A tryptophan sits among the polar and charged side chains of this site on the target, a DUF3606 domain-containing protein from Alphaproteobacteria. Facing it is a minibinder of 73 residues. Nobody has measured binding here: the structures and outcomes are all computed predictions.

Target sequence: MAARQPIATAPKDGSKVTVYWTDGNGVMNESIAQYRSAERLKALGGDVDPNDIGWWAAIDGHTQKKIDPTSWRPASGDDDDDS

Starting binder: DSIELRVPRENVDFAENIIIQIAEILRKILERRGFGLEVLFIDLGDYVRVRLEIYDKNDDFVYRFYIYIRKIN

Folding the sequences together gives this model.
Amino acid sequence: MAARQPIATAPKDGSKVTVYWTDGNGVMNESIAQYRSAERLKALGGDVDPNDIGWWAAIDGHTQKKIDPTSWRPASGDDDDDS
Amino acid sequence: DSIELRVPRENVDFAENIIIQIAEILRKILERRGFGLEVLFIDLGDYVRVRLEIYDKNDDFVYRFYIYIRKIN
Repeated sequence: MAARQPIATAPKDGSKVTVYWTDGNGVMNESIAQYRSAERLKALGGDVDPNDIGWWAAIDGHTQKKIDPTSWRPASGDDDDDS
Repeated sequence: DSIELRVPRENVDFAENIIIQIAEILRKILERRGFGLEVLFIDLGDYVRVRLEIYDKNDDFVYRFYIYIRKIN
């Protein structure tokens, strides 16, 4: 299992990674999330709202929540693709 | 279109959960007709914006609806 890294180093290419974020109740959560950029949102054919840019966690099935994570790690312990 | 709910801050999580349950029912109805539903939550401080987006069988956007949870007290 890879060590946590600051969120600033996380890939912003839409790859799913494990992120850590604190909810409004002060509880730390671990979620699978992906970064949605303006370019990726435009490619999906919808209107781009600046508030949509950022990290989105899958909560339940077809439900997503925008979060503000502080750290991340690769899913399943991968360091990068060459390992 | 949009609607606004005025919700005490202590009840916001409950309101979000109710919206999720309603959306799941709607999603099942839509899926039988070949449509998809995505539900996106964002907390913008004074309110939570919930966006419901409907897609056709080709994943092309069809319709968007907003629910705003205005936090009071």

At the start, the binder's second strand pairs with the target, V39 and F41 making backbone hydrogen bonds to target H62, Q64 and K66. Binder L40 rests against that tryptophan, target W56, while binder R49 and R51 form salt bridges with target aspartates. Every mutation below is in the binder, and each trial is compared with the current lead.

## Trial 1

Does E38→K + F41→I + I42→R affect how the binder binds?

Result: It doesn't appear to in the prediction, so the starting design stays. Along the second strand, R42 gains salt bridges to target D49 and D52, but K38 loses the hydrogen bonds to target H62 and Q64. I41 keeps the old contacts, and binder E16 picks up target K65. Gains and losses may cancel.

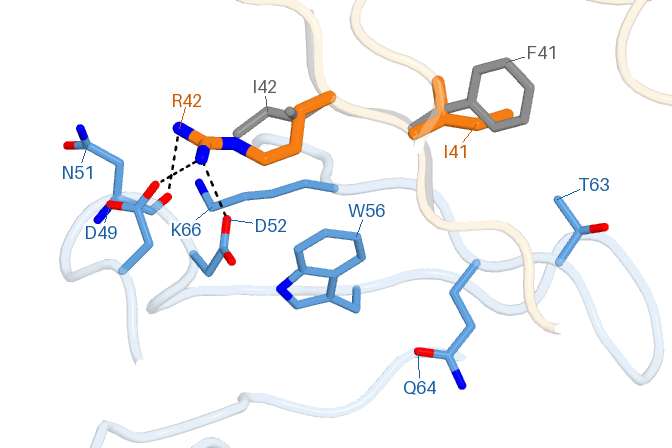
F41→I and I42→R, with old side chains gray, new ones orange, and target residues including D49, D52 and T63 blue. Throughout, dashed lines are the polar contacts of just the one model drawn; the discussion ignores those that don't recur across predictions.

## Trial 2

Is I42→T + R64→V bad news for binding?

Result: Neither good nor bad, by prediction, and neither mutation is kept. The smaller threonine still touches target K66 but lets go of target N51. Binder position 64, on the fourth strand, has no steady target contact either way.

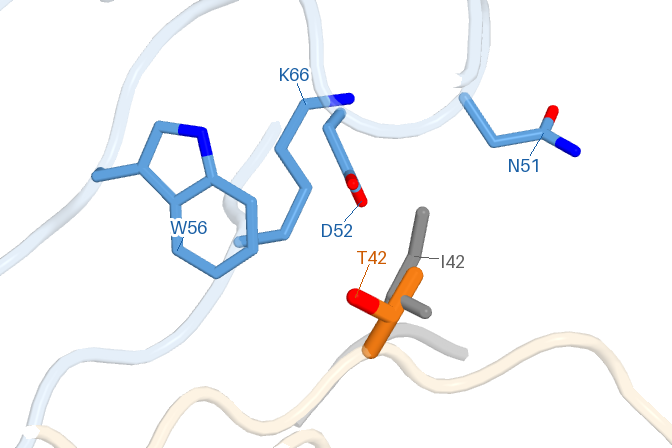
I42→T beside target N51, W56 and K66.

## Trial 3

How does predicted affinity change with D13→L?

Result: It rises, and this becomes the current lead. The aspartate, on the first helix, has no steady partner, whereas leucine lies against the target loop at G24 and N25. A nonpolar side chain is probably easier to bury there than a charge. Binder E16 also gains a salt bridge to target K65.

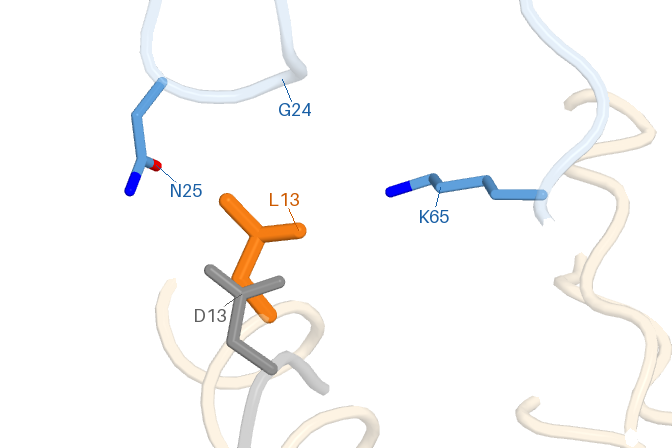
D13→L with target G24, N25 and K65.

## Trial 4

If you tried I42→T alone, what would you anticipate?

Result: Essentially no change in predicted binding, and the current lead stands. Threonine again keeps target K66 and loses target N51, suggesting that this contact with the asparagine contributes little.

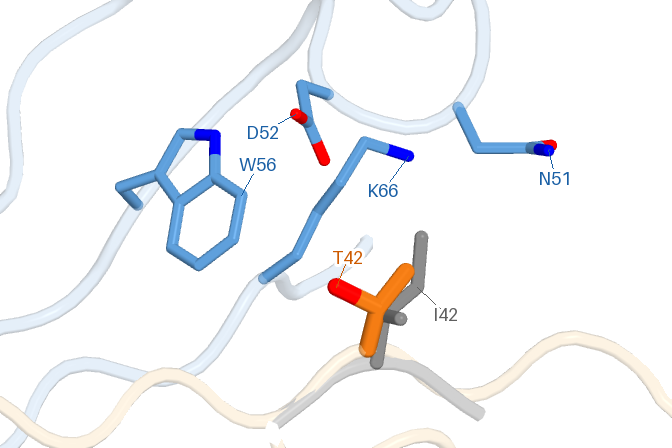
I42→T near target N51, D52 and K66.

## Trial 5

Does E16→A + F41→W + R49→Y leave affinity intact?

Result: No, predicted affinity drops sharply, and the set is discarded. The mutations remove the charges that pair with target K65, D49 and D52, and enlarge a side chain on the paired strand. The variant cannot be placed reliably on the target, so its new contacts are unknown.

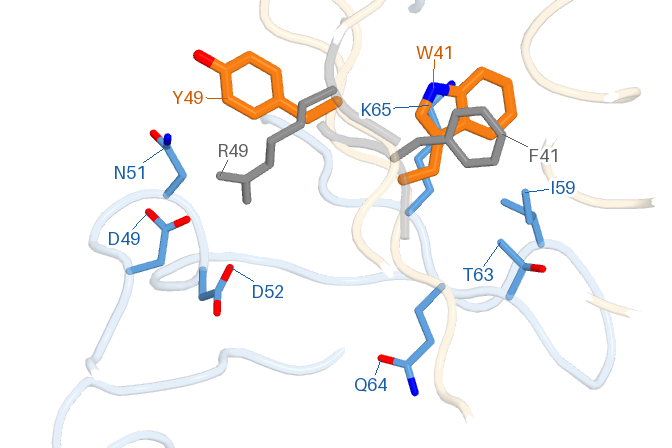
F41→W and R49→Y with target D49, D52, T63 and K65.

## Trial 6

Is E31→D + F41→L + R51→Y tolerated without loss of affinity?

Result: Yes, with predicted affinity about unchanged, though it is not adopted. L41 keeps the backbone bonds but loses its packing against target T63 and K65. Y51 trades a salt bridge to target D52 for a hydrogen bond, and D31 gives up a faint touch on target H62. The binder's E16 salt bridge also goes, so it seems dispensable in this setting.

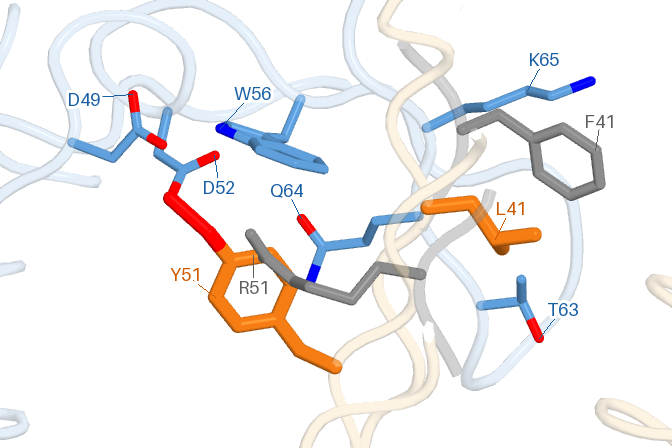
F41→L and R51→Y with target D52, T63 and K65.

## Trial 7

Does L13→F + E16→R + L44→F affect binding?

Result: It seems to: modelled binding weakens greatly, and the current lead stays. Arginine puts a positive charge where glutamate pairs with target K65, and F13 may be too bulky for the target's G24 and N25. F44 alters a loop contact with target N51. Without a dependable structure, any blame is a guess.

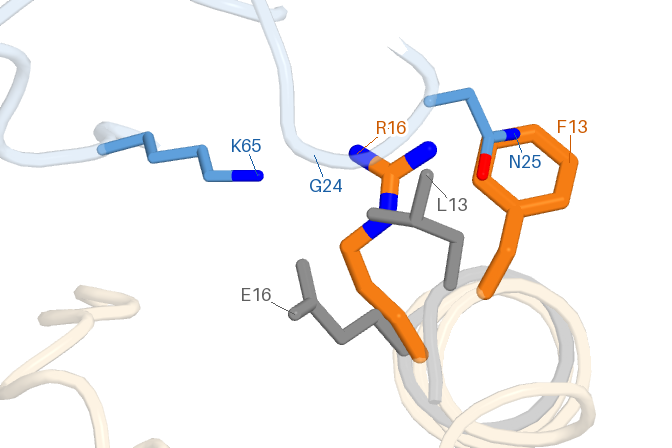
E16→R and L13→F, laid onto the earlier design's pose, near target G24, N25 and K65.

## Trial 8

May I ask whether L13→P + L40→N + L44→Y is bad news?

Result: Yes, very bad news for predicted binding, and nothing is kept. The three leucines had touched the target's G24 and N25, its W56 and its N51, respectively. Proline may disturb the helix, and asparagine is a poor match for a tryptophan ring, but no trustworthy complex emerges to check either idea.

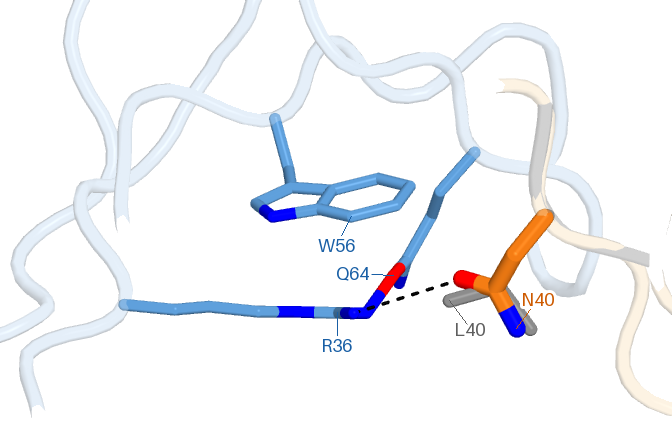
L40→N with target R36, W56 and Q64.

## Trial 9

What happens to predicted affinity with E24→K + I29→E + F61→L?

Result: It rises, and all three enter the current lead. On the helix, K24 now grazes target D60, so replacing a negative charge with a positive one may help. Binder positions 29 and 61 make no steady target contact before or after. The contacts explain little, and no single mutation can take the credit.

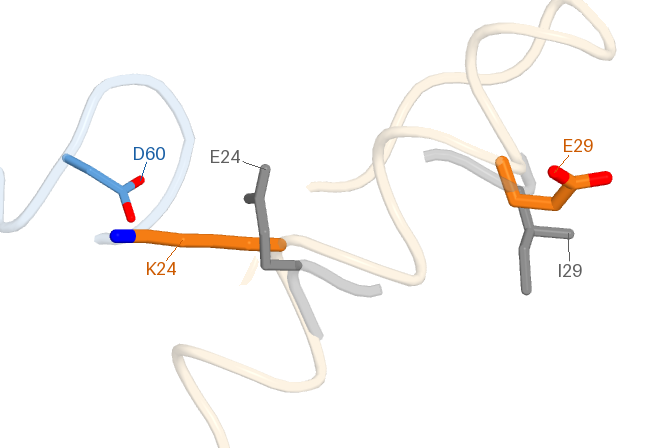
E24→K and I29→E with target D60.

## Trial 10

What outcome would you expect from Y47→T?

Result: Essentially no change in computed binding, so tyrosine stays. Neither side chain at this third-strand position steadily engages the target.

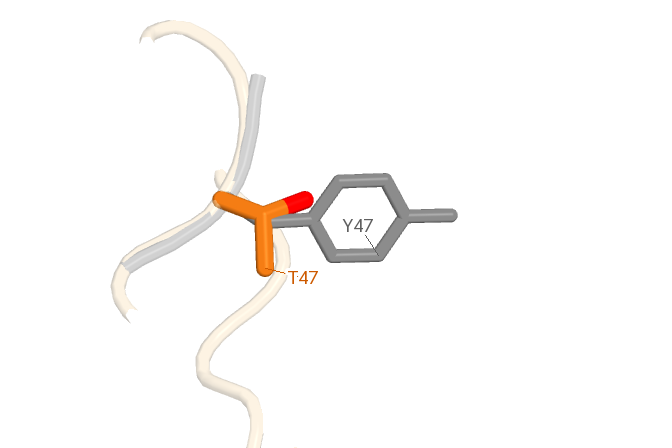
Y47→T, with no target residue near enough to draw.

## Trial 11

Does affinity survive L13→K + F41→M intact?

Result: No, predicted affinity drops steeply, and the pair is rejected. Leucine covers target D23, G24 and N25, while lysine only brushes the last. M41 holds the backbone bonds but loses the packing against target T63 and K65. Trial 6 tolerates a similar loss, which points toward K13 as the likelier cause.

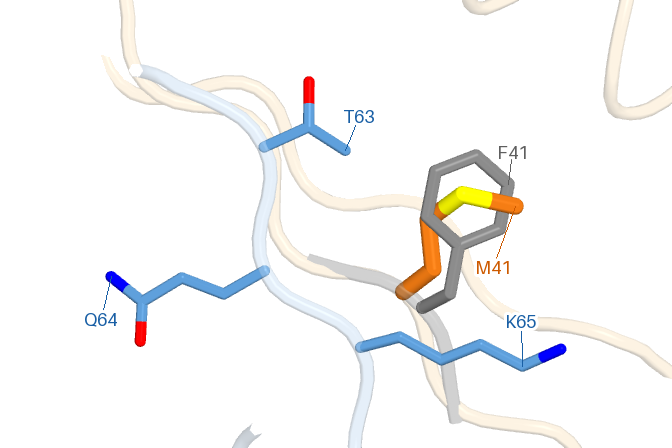
F41→M with target T63, Q64 and K65.

## Trial 12

Is E16→D tolerated?

Result: Yes, with predicted affinity about the same, and glutamate is retained. The shorter acid still forms the salt bridge to target K65, so charge may matter more than length here.

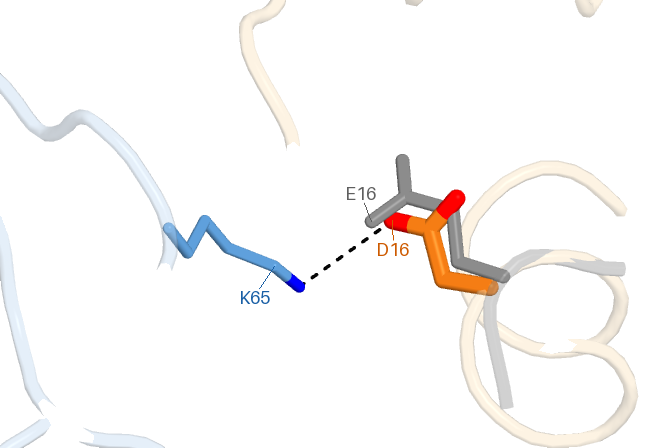
E16→D beside target K65.

## Trial 13

Does E16→W + F41→W make a difference to binding?

Result: It seems to: predicted binding is far weaker, and the current lead holds. W16 touches target T63 instead of pairing with target K65, while W41 keeps its backbone bonds but leaves target T63. Binder L13 loses its whole patch on the target loop, as though the large rings displace the helix.

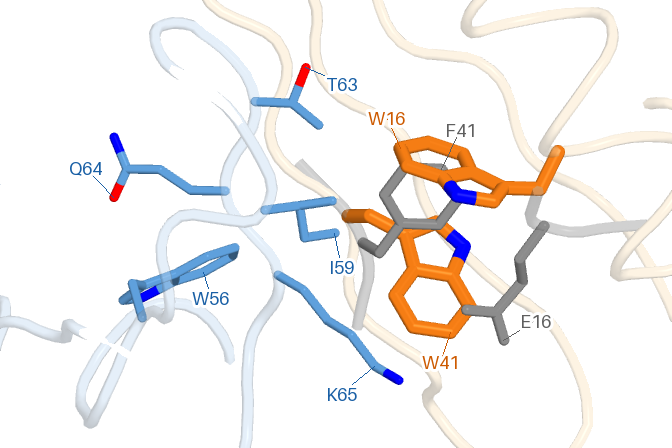
F41→W and E16→W among target I59, T63 and K65.

## Trial 14

Is V39→A + L44→F bad news for the binder?

Result: No, it's good news for predicted binding, and both are carried forward. A39 preserves the backbone bonds to target H62 and Q64, and F44 meets target N51 as leucine does, perhaps with a broader face. Elsewhere, binder I20 now reaches target T63, and binder I42 reaches target W56.

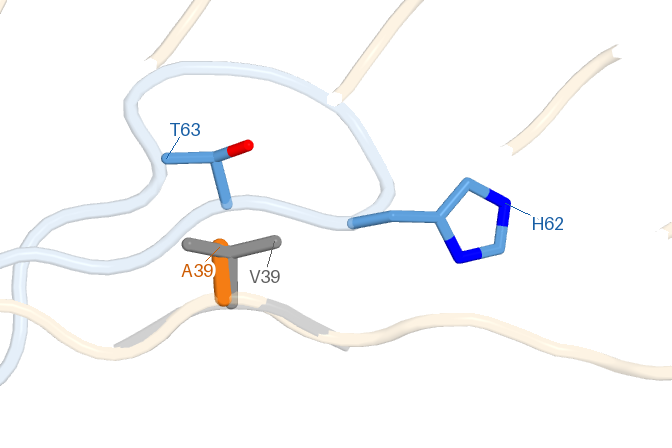
V39→A with target H62 and T63.

## Trial 15

How would you describe predicted affinity after I20→T + I42→V?

Result: It falls, so both isoleucines stay. T20 only skims target D60 and T63, where isoleucine sits against the latter. V42 loses target N51, but that loss costs little in trials 2 and 4, making the smaller, more polar helix residue the likelier cause.

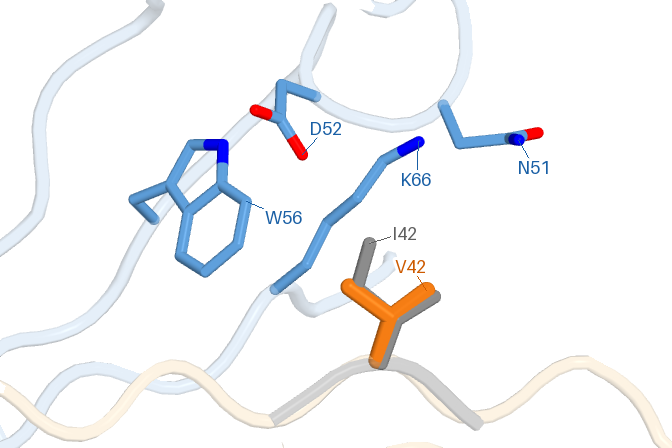
I42→V with target N51, W56 and K66.

## Trial 16

If you tried E38→Q + R51→H, what would follow?

Result: A large decline in predicted binding, and neither is kept. Q38 still finds hydrogen bonds, now to target G61 and Q64. H51, however, loses arginine's salt bridges to target D49 and D52, plausibly because histidine is shorter and mostly uncharged. The helix also loses contacts with target D23, N25 and K65.

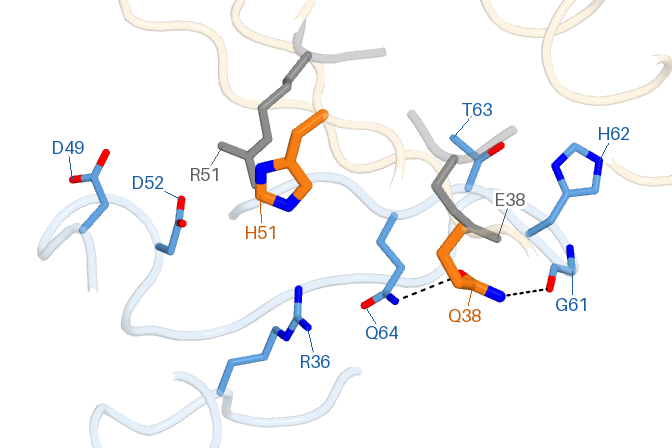
E38→Q and R51→H with target D49, D52, G61, H62 and Q64.

## Trial 17

Does E16→S + E31→M + F41→I leave affinity intact?

Result: No, modelled affinity drops a long way, and the set is dropped. I41 retains phenylalanine's contacts, and M31 loses only a glancing touch on target H62. S16 forfeits the salt bridge to target K65, making it the main suspect, although trial 6 loses that bridge without evident harm.

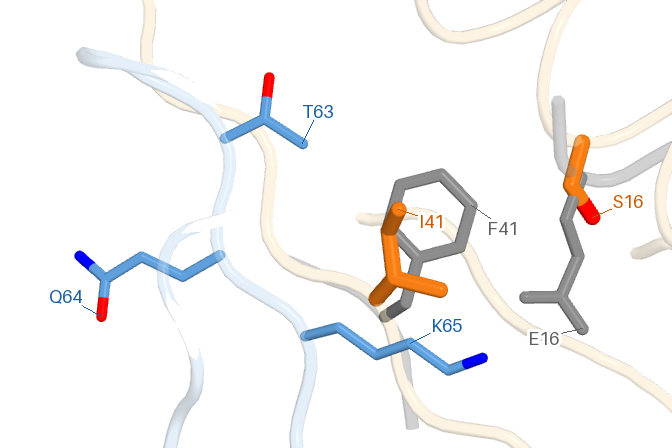
F41→I and E16→S with target T63, Q64 and K65.

## Trial 18

Is A39→V + Y47→T tolerated without loss?

Result: Yes, predicted affinity is about unchanged, and the current lead remains. Valine makes the same contacts as alanine, and T47 has no steady target partner. Since Y47→T is also neutral alone, the gain in trial 14 probably owes more to L44→F.

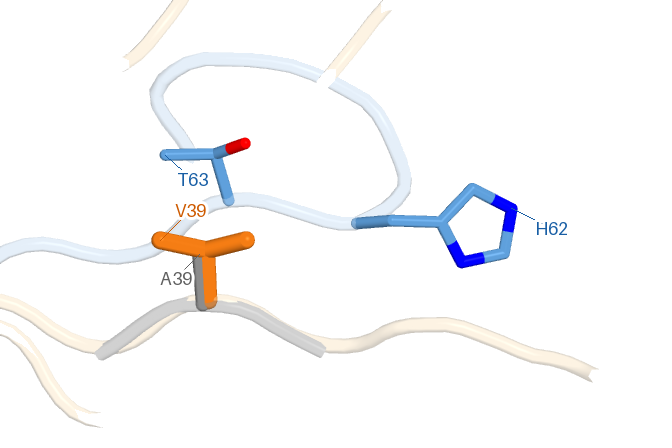
A39→V beside target H62 and T63.

## What the target wants

The best design is the one from trial 14, carrying D13→L + E24→K + I29→E + V39→A + L44→F + F61→L. Its predicted binding is far better than the starting design's, and its interface is modelled with confidence.

Final binder: DSIELRVPRENVLFAENIIIQIAKILRKELERRGFGLEALFIDFGDYVRVRLEIYDKNDDLVYRFYIYIRKIN

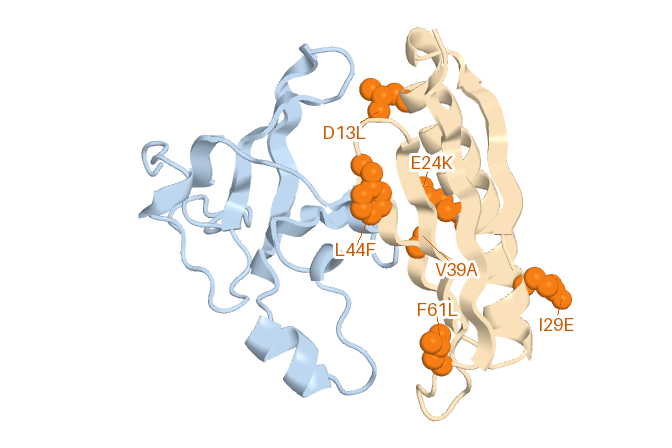
The whole final complex, target pale blue and binder pale orange, with side chains that differ from the start as orange spheres.

The predictions favor a binder strand that pairs, through positions 39 and 41, with the backbone of target H62, Q64 and K66. Alanine or valine serves at 39. Phenylalanine suits 41, with leucine and isoleucine tolerated in some combinations. Around this strand, binder L40 and I42 cover target W56, binder F44 meets target N51, and binder R27 and E38 lie against target H62. Position 42 also accepts threonine.

On the helix, they favor leucine at 13 against the target loop from D23 to N25, isoleucine at 20 against target T63, and an acid of either length at 16 facing target K65. Arginines at binder 49 and 51 complement target D49 and D52, although tyrosine at 51 passes in one combination.

The predictions disfavor variants that remove the acid at 16, replace L13 with lysine, proline or phenylalanine, or put tryptophan at 41. The same goes for those carrying T20, N40, Y49 or H51 in the binder. Each of these comes with other mutations, so the warning against any one of them remains an inference.